Engineer: The target is a MarR-type helix-turn-helix protein, or possibly one domain of it. The site spans several helices and the loops beside them, and the binder is a 72-residue minibinder.

Target sequence: MPDTSPPELKLETQLCFSVYSAAHAFAQAYKQHLEPMGLTYPQYLVMLLLWDQDGRSVNALGQPLHLDSGTLTPLLKRMEKAGFVTRQRDAHDERITRIYLTPHGKSLQDKARAIPEALLCASGLNLDSLFDLRDQLTEVGRSLREK

Starting binder: SQKMLDEVEEAGFFFEQFYNLQMAMVNHSGGDSEEGKKLKKFLRKLHKKAQKEFLSMMEYLEALEALAKSNQ

Folding the sequences together gives this model.
Amino acid sequence: MPDTSPPELKLETQLCFSVYSAAHAFAQAYKQHLEPMGLTYPQYLVMLLLWDQDGRSVNALGQPLHLDSGTLTPLLKRMEKAGFVTRQRDAHDERITRIYLTPHGKSLQDKARAIPEALLCASGLNLDSLFDLRDQLTEVGRSLREK
Amino acid sequence: SQKMLDEVEEAGFFFEQFYNLQMAMVNHSGGDSEEGKKLKKFLRKLHKKAQKEFLSMMEYLEALEALAKSNQ
Repeated sequence: MPDTSPPELKLETQLCFSVYSAAHAFAQAYKQHLEPMGLTYPQYLVMLLLWDQDGRSVNALGQPLHLDSGTLTPLLKRMEKAGFVTRQRDAHDERITRIYLTPHGKSLQDKARAIPEALLCASGLNLDSLFDLRDQLTEVGRSLREK
Repeated sequence: SQKMLDEVEEAGFFFEQFYNLQMAMVNHSGGDSEEGKKLKKFLRKLHKKAQKEFLSMMEYLEALEALAKSNQ
């Protein structure tokens, strides 16, 4: 057995830490833009999904965010209390809860339009490099979850 | 305060992502083995426990905020 760490263990540790560090740095950078809107970072991610498609079920929100209902439900309750969304039973299946934007929640989309450009500038990446990085990280995540 | 509630909510979100990563790594490294099955069971139990603790922290902070407002 070698007396030093195998190279693949060092590389994997550095990648894991780099991803974690970058995610934390993104969340911190988002805070200054989200605070005036009254949103936390996970709330902003939910808003992105709802701005794309309103009326998503709790499960339809949880899947792309990789959150189960035990974490997502308290988050959505806080968002409802803050006036961003309402929670309604589905008209056809009362076991399904659907999340709808309020007029206030809808209005925040315009304020949020500036956020992606601001974060792109702060990251030091151009748009193509950002999409490449996103696609690579998404593929890594998918590969790790497959078995 | 609202800032503390936001911090706890964000911590819960990142813990959830940590849990998801650990489950994926165990599944990739032999999740069907006896050792893998035991680790997944432990992780699910840890996940449930952590969710309860984050919720309790949120409820405590909300109660503390309400108490402070009533004593103005």

Analyst: The binder's first helix lies across a nonpolar patch formed by the target's Tyr41, Pro42, Leu45 and Leu67. Its second helix reaches the target's Asp68, Thr71, Pro74 and Arg78. Every structure and binding effect here is computed, not measured.

Engineer: Swaps are always in the binder, and the partners we name are the target's. The opening step is phenylalanine 18 to arginine and leucine 21 to methionine. The phenylalanine has no stable partner, and the leucine grazes Leu144. Should I expect a boost in binding?

Analyst: Yes, a boost is predicted, and this becomes the working design. The arginine brushes Tyr20, the methionine brushes Cys16, and the binder's His47 gains a hydrogen bond to Asp68. Such light contacts don't reveal which swap helps.

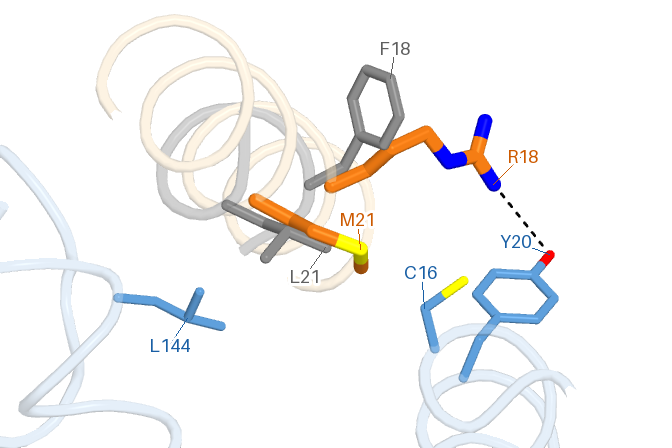
Leucine 21 to methionine and phenylalanine 18 to arginine near the target's Cys16, Tyr20 and Leu144, with old side chains gray, new ones orange and target residues blue. Dashes in these pictures mark polar contacts in a single prediction; some don't hold up in repeat predictions, and the text doesn't count them.

Engineer: Take arginine 18 to proline, asparagine 20 to glutamate, alanine 24 to valine and leucine 55 to phenylalanine. The originals, in order, brush Tyr20, hydrogen-bond to His66's backbone, touch Leu144 and rest on Pro74. Is that neutral?

Analyst: No, it's predicted to be severely detrimental, with no reliable pose. Proline may disrupt the first helix, though any of these swaps could contribute.

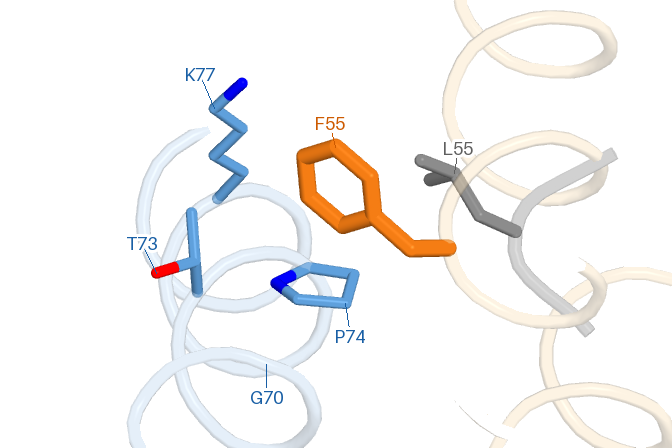
Leucine 55 to phenylalanine beside the target's Gly70, Thr73, Pro74 and Lys77.

Engineer: Glutamate 16 lies against Leu67 and Thr71 and hydrogen-bonds to Thr71 and Asp68's backbone, close to that aspartate's charge. In the model, does glutamate 16 to glutamine tighten or loosen the complex?

Analyst: It tightens the modelled complex and joins the working design. Glutamine keeps that packing and hydrogen bonding. An amide has nearly the same shape without the negative charge, so the gain probably comes from relieving repulsion with Asp68.

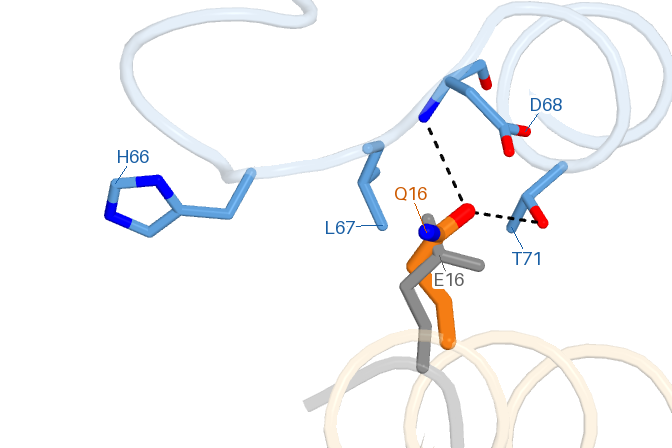
Glutamate 16 to glutamine among the target's His66, Leu67, Asp68 and Thr71.

Engineer: Consider glutamine 2 to methionine, glutamate 9 to alanine, phenylalanine 14 to arginine and alanine 24 to lysine. The glutamine hydrogen-bonds to Arg78, while the glutamate salt-bridges it and hydrogen-bonds to Thr40 and Gln43. The phenylalanine touches Ala27, and the alanine grazes Leu144. Gain or loss?

Analyst: Seemingly a heavy loss, with no dependable pose predicted. Removing the glutamate's polar network is a plausible cause, but it isn't isolated.

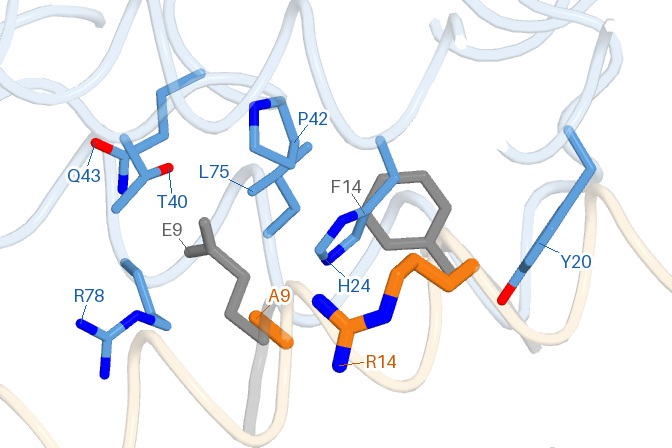
Glutamate 9 to alanine and phenylalanine 14 to arginine, with the target's Tyr20, His24, Thr40, Gln43 and Arg78.

Engineer: Leucine 5 just reaches Arg78, and glycine 12 just reaches Thr71. What do leucine 5 to isoleucine and glycine 12 to leucine do to affinity?

Analyst: Nothing meaningful; predicted affinity holds steady, and neither is adopted. Isoleucine still only skims Arg78. The new leucine settles against Thr71, but packing lost elsewhere, on Thr40 and Arg78, may offset that.

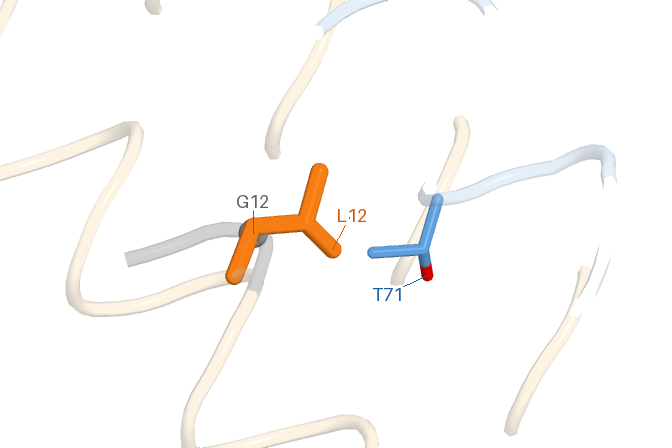
Glycine 12 to leucine next to the target's Thr71.

Engineer: Should I expect a boost from glutamine 16 to glutamate with glutamine 17 to methionine? The former hydrogen-bonds to Thr71 and Asp68's backbone, the latter to Leu65's backbone.

Analyst: No, expect a steep decline. The glutamate puts negative charge back beside Asp68 and misses its backbone, the methionine finds no lasting partner, and the binder's His47 lets go of Asp68. Repulsion fits the earlier result at position 16, though methionine may share the blame.

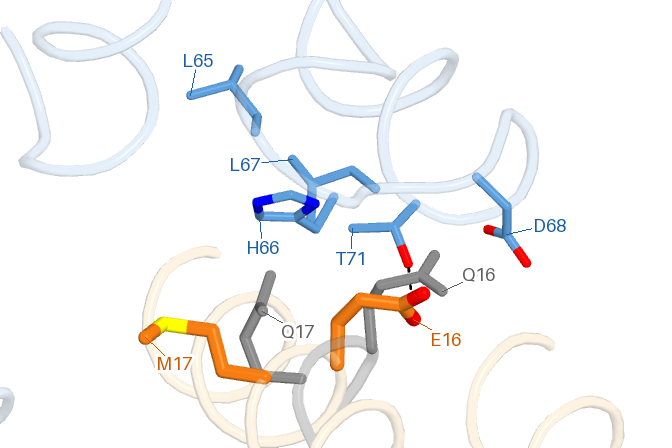
Glutamine 16 to glutamate and glutamine 17 to methionine beside the target's Leu65, His66, Asp68 and Thr71.

Engineer: Now leucine 5 to phenylalanine, aspartate 6 to serine, glutamate 9 to tyrosine and asparagine 20 to aspartate. The leucine skims Arg78, both acids salt-bridge it and contact Thr40, and the asparagine bonds to His66's backbone. Is this neutral?

Analyst: No, the prediction is strongly detrimental, and the binder's placement becomes uncertain. Stripping away the acids that pair with Arg78 is a likely contributor.

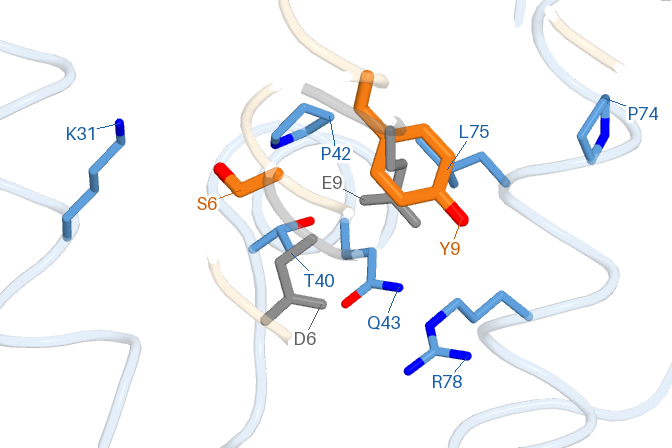
Glutamate 9 to tyrosine and aspartate 6 to serine near the target's Thr40, Gln43 and Arg78.

Engineer: Try glycine 12 to leucine, phenylalanine 13 to leucine, histidine 28 to tryptophan and glutamine 51 to threonine. The glycine grazes Thr71, the phenylalanine covers the nonpolar patch, the histidine bonds to Leu144's backbone, and the glutamine hydrogen-bonds to Asp68 and Thr71. Tighter or looser?

Analyst: The modelled complex is much looser. Leucine at 12 meets Thr71 and tryptophan adds packing on Leu144 and Lys147, but leucine at 13 loses Leu45 and threonine holds no partner. The shorter side chains at 13 and 51 seem the likeliest causes.

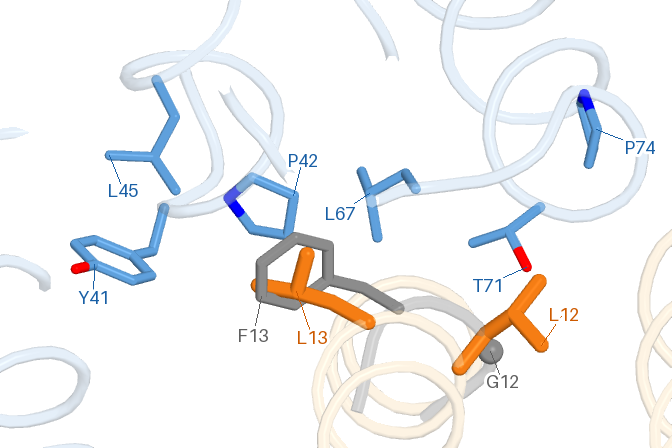
Phenylalanine 13 to leucine and glycine 12 to leucine by the target's Tyr41, Pro42, Leu45, Leu67 and Thr71.

Engineer: How about glutamine 2 to lysine, glycine 12 to leucine, phenylalanine 14 to tryptophan and glutamine 17 to methionine? The originals respectively bond to Arg78, graze Thr71, touch Ala27 and bond to Leu65's backbone. Gain or loss?

Analyst: A predicted gain, and all four enter the working design. Tryptophan spans Ala27 and Tyr41, leucine rests on Thr71, methionine lies against His66, and lysine only brushes Gly38 and Arg78. Broader packing may outweigh the lost hydrogen bonds, but no single swap can be credited.

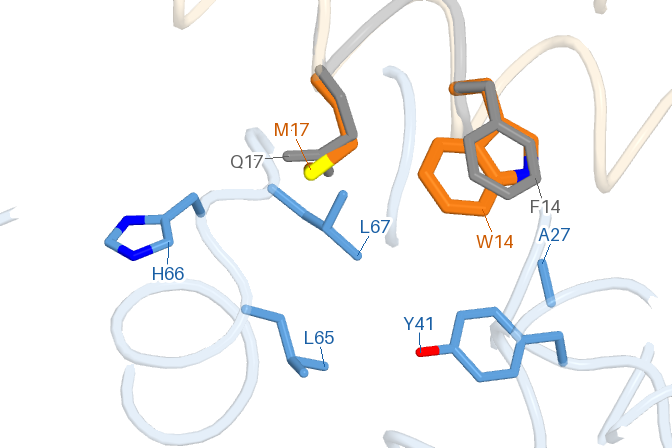
Phenylalanine 14 to tryptophan and glutamine 17 to methionine near the target's Ala27, Tyr41, Leu65 and His66.

Engineer: Next come leucine 12 to alanine, histidine 28 to glutamine, leucine 46 to methionine and histidine 47 to phenylalanine. Position 12 rests on Thr71, 28 skims Leu144 and Lys147, 46 has no regular partner, and 47 hydrogen-bonds to Asp68. What happens to affinity?

Analyst: Predicted affinity barely moves, so the working design stays. Alanine hardly reaches Thr71, glutamine leans on Leu144, methionine remains unengaged, and phenylalanine lies against Asp68. These positions look tolerant, unless their effects cancel.

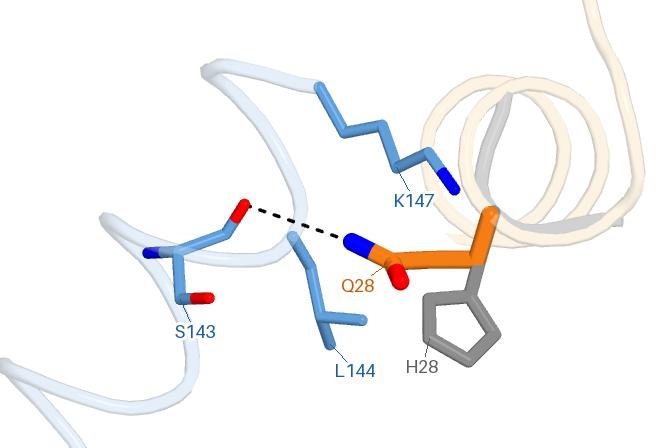
Histidine 28 to glutamine near the target's Ser143, Leu144 and Lys147, with the old binder laid onto the new pose.

Engineer: Should I expect a boost from lysine 2 to glutamate, leucine 12 to alanine, glutamine 16 to glutamate and asparagine 20 to lysine? At present the lysine brushes Gly38 and Arg78, the leucine touches Thr71, the glutamine bonds to Thr71 and Asp68's backbone, and the asparagine to His66's backbone.

Analyst: No, a decline is predicted. Glutamate at 2 gains a salt bridge to Arg78, and lysine at 20 keeps the backbone bond. But alanine gives up packing, and glutamate at 16 again crowds Asp68 with like charge, which I suspect matters more.

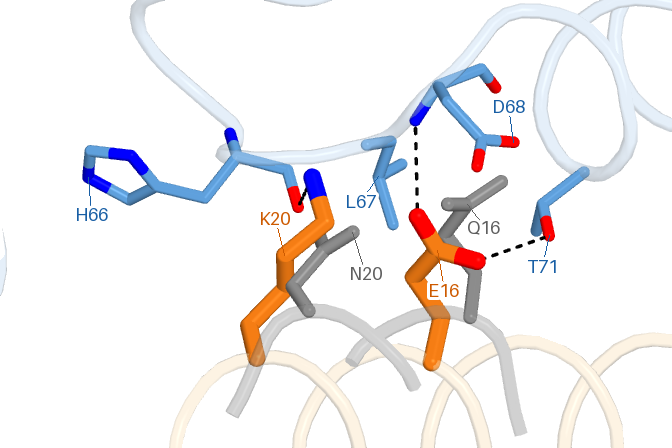
Glutamine 16 to glutamate and asparagine 20 to lysine beside the target's His66, Leu67, Asp68 and Thr71.

Engineer: Glutamate 10 salt-bridges Lys31 and touches Thr40 and Pro42. Glutamine 51 sits on Gly70 and hydrogen-bonds to Asp68 and Thr71. Is glutamate 10 to serine with glutamine 51 to leucine neutral?

Analyst: No, it's detrimental in the model. Serine merely grazes Pro42, and leucine keeps Gly70 but its side chain cannot hydrogen-bond. Either loss of polar pairing could explain the drop.

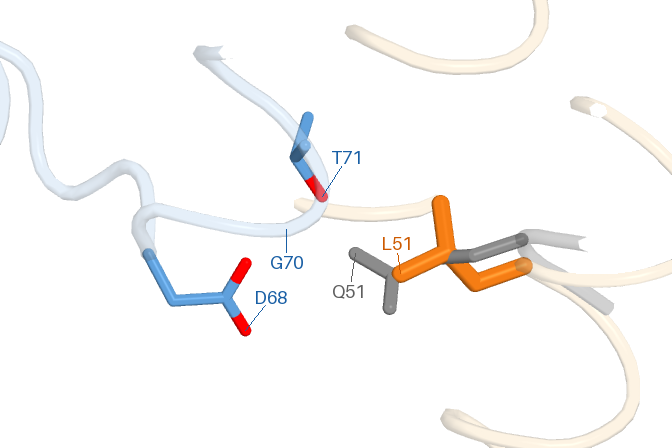
Glutamine 51 to leucine by the target's Asp68, Gly70 and Thr71.

Engineer: Does histidine 47 to phenylalanine alone tighten or loosen the complex? The histidine hydrogen-bonds to Asp68.

Analyst: Neither; the modelled complex is about as tight, and histidine stays. The new ring skims Asp68 and Thr71, while the binder's Lys48 forms a salt bridge to Asp68, perhaps replacing the lost bond.

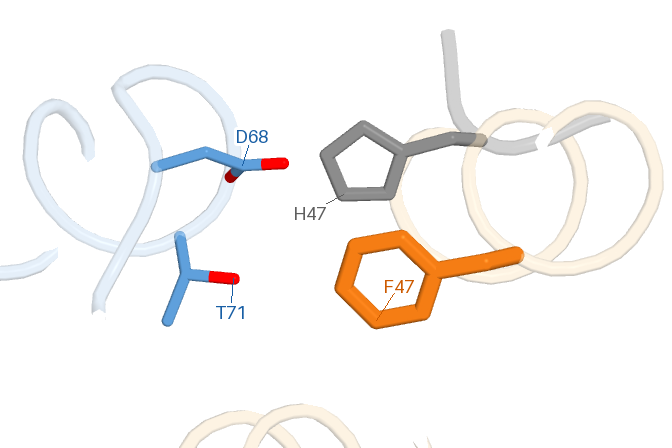
Histidine 47 to phenylalanine near the target's Asp68 and Thr71.

Engineer: Is glutamine 51 to glutamate a gain or a loss? The glutamine, again, sits on Gly70 and bonds to Asp68 and Thr71.

Analyst: Seemingly a large loss in predicted binding. Glutamate keeps Gly70 and bonds to Thr71's backbone, but neither it nor the binder's His47 now bonds to Asp68. Trading a hydrogen-bond donor for a negative charge probably turns attraction into repulsion.

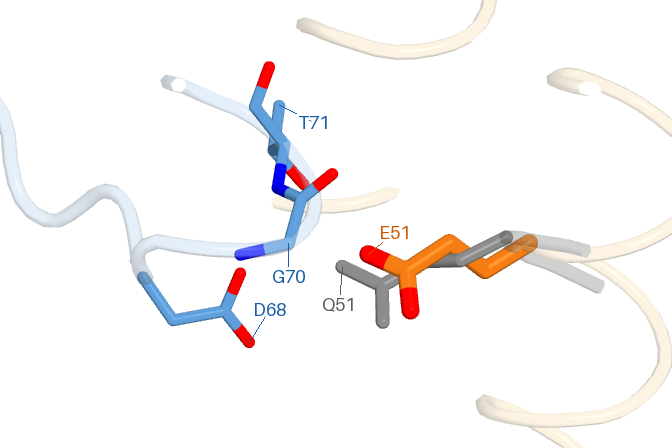
Glutamine 51 to glutamate with the target's Asp68, Gly70 and Thr71.

Engineer: Take aspartate 6 to glutamine, phenylalanine 13 to leucine, glutamine 16 to leucine and glutamate 62 to arginine. The aspartate salt-bridges Arg78, the phenylalanine covers the nonpolar patch, the glutamine bonds to Thr71 and Asp68's backbone, and the glutamate grazes Arg78. What does that do to affinity?

Analyst: It lowers predicted affinity sharply, leaving no trustworthy pose. Weakening several anchors while adding positive charge near Arg78 may be too much at once.

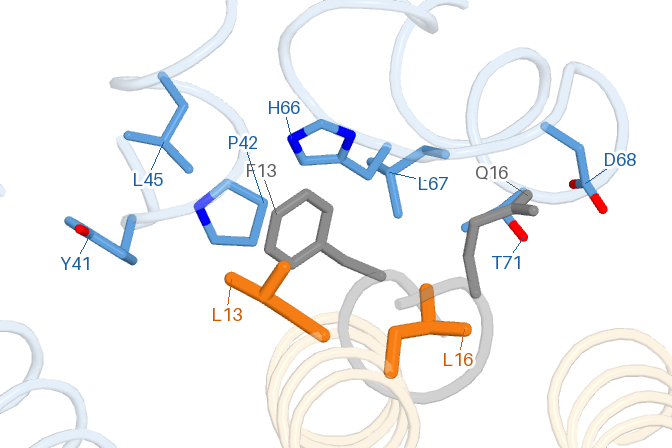
Phenylalanine 13 to leucine and glutamine 16 to leucine among the target's Tyr41, Leu45, Leu67, Asp68 and Thr71.

Engineer: Phenylalanine 13 contacts Tyr41, Pro42, Leu45 and Leu67. Should I expect phenylalanine 13 to asparagine to boost binding?

Analyst: No, expect a decline. Asparagine reaches only Pro42, and the binder's Trp14 slips off Tyr41. This patch apparently needs a large nonpolar side chain, which also fits the losses in variants carrying leucine there.

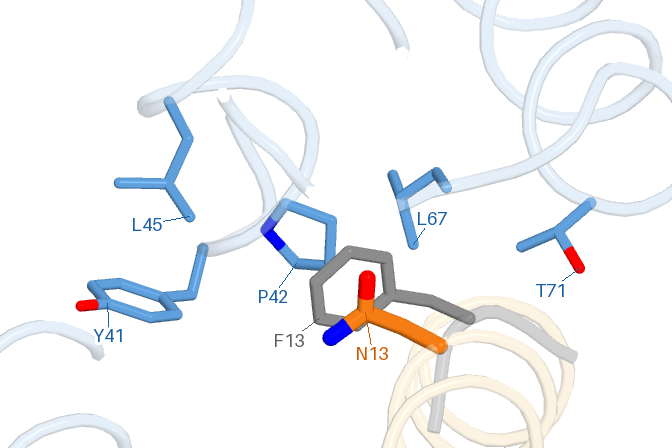
Phenylalanine 13 to asparagine against the target's Tyr41, Pro42, Leu45 and Leu67.

Engineer: Histidine 28 lightly touches Leu144 and Lys147. Is histidine 28 to glutamine neutral by itself?

Analyst: Yes, it's predicted to be neutral and isn't adopted. Glutamine leans on Leu144, while the binder's Met17 leaves His66. This edge of the interface seems to accept either residue.

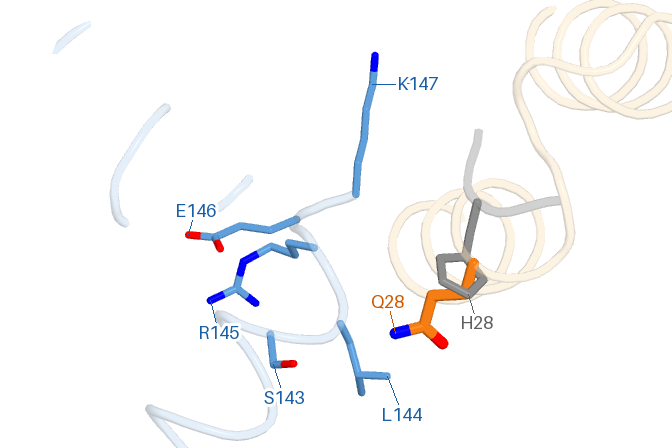
Histidine 28 to glutamine beside the target's Ser143, Leu144 and Lys147.

Engineer: Glutamate 7 skims Lys31. Glutamate 9 bonds to Thr40 and Gln43, touches Leu75 and salt-bridges Arg78. Do glutamate 7 to glycine and glutamate 9 to asparagine tighten or loosen things?

Analyst: They loosen the modelled complex. Glycine has no partner, and asparagine touches Leu75 and Arg78 without the hydrogen bonds or salt bridge. That lost network is the likelier cause, though glycine may also weaken the helix.

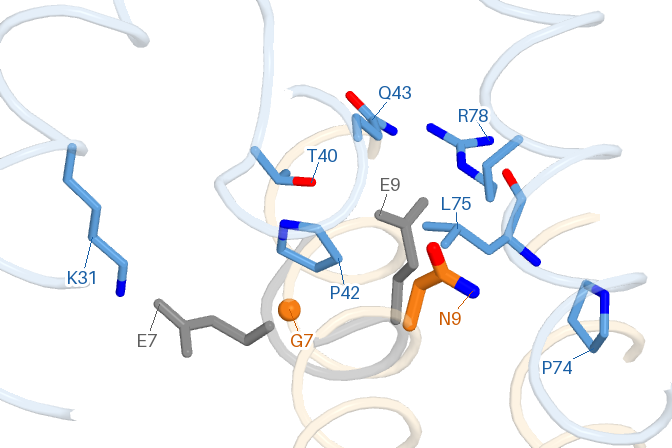
Glutamate 9 to asparagine and glutamate 7 to glycine near the target's Lys31, Thr40, Gln43, Leu75 and Arg78.

Engineer: Which design comes out best overall?

Analyst: The working design, whose new residues are Lys2, Leu12, Trp14, Gln16, Met17, Arg18 and Met21. It is predicted to bind far better than the start, with a confidently modelled interface.

Final binder: SKKMLDEVEEALFWFQMRYNMQMAMVNHSGGDSEEGKKLKKFLRKLHKKAQKEFLSMMEYLEALEALAKSNQ

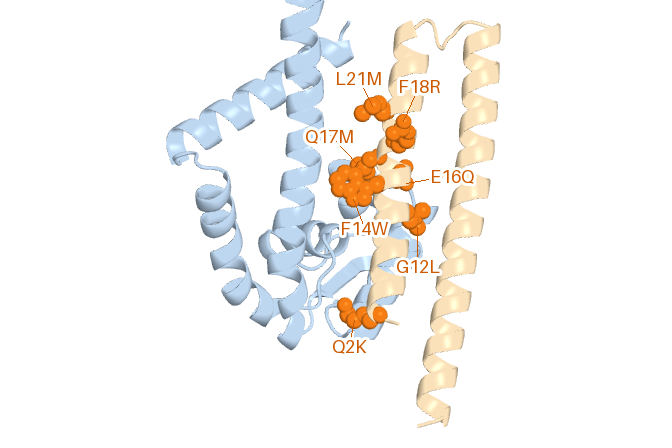
The whole final complex, target pale blue and binder pale orange, with side chains that differ from the start as orange spheres.

Engineer: So what does this target want from a binder?

Analyst: The predictions favor a large nonpolar side chain, phenylalanine, at binder position 13, over the target's Tyr41, Pro42, Leu45 and Leu67. They favor neutral glutamines at 16 and 51, hydrogen-bonding around Asp68 and Thr71. Acids appear to suit 6 and 9, facing Arg78, and 10, facing Lys31, though that evidence comes from combined swaps. Tryptophan at 14 and methionine at 17 add packing in a favorable combination, while 28 and 47 tolerate some change. Avoid shrinking position 13, stripping those acids, or bringing negative charge near the target's Asp68.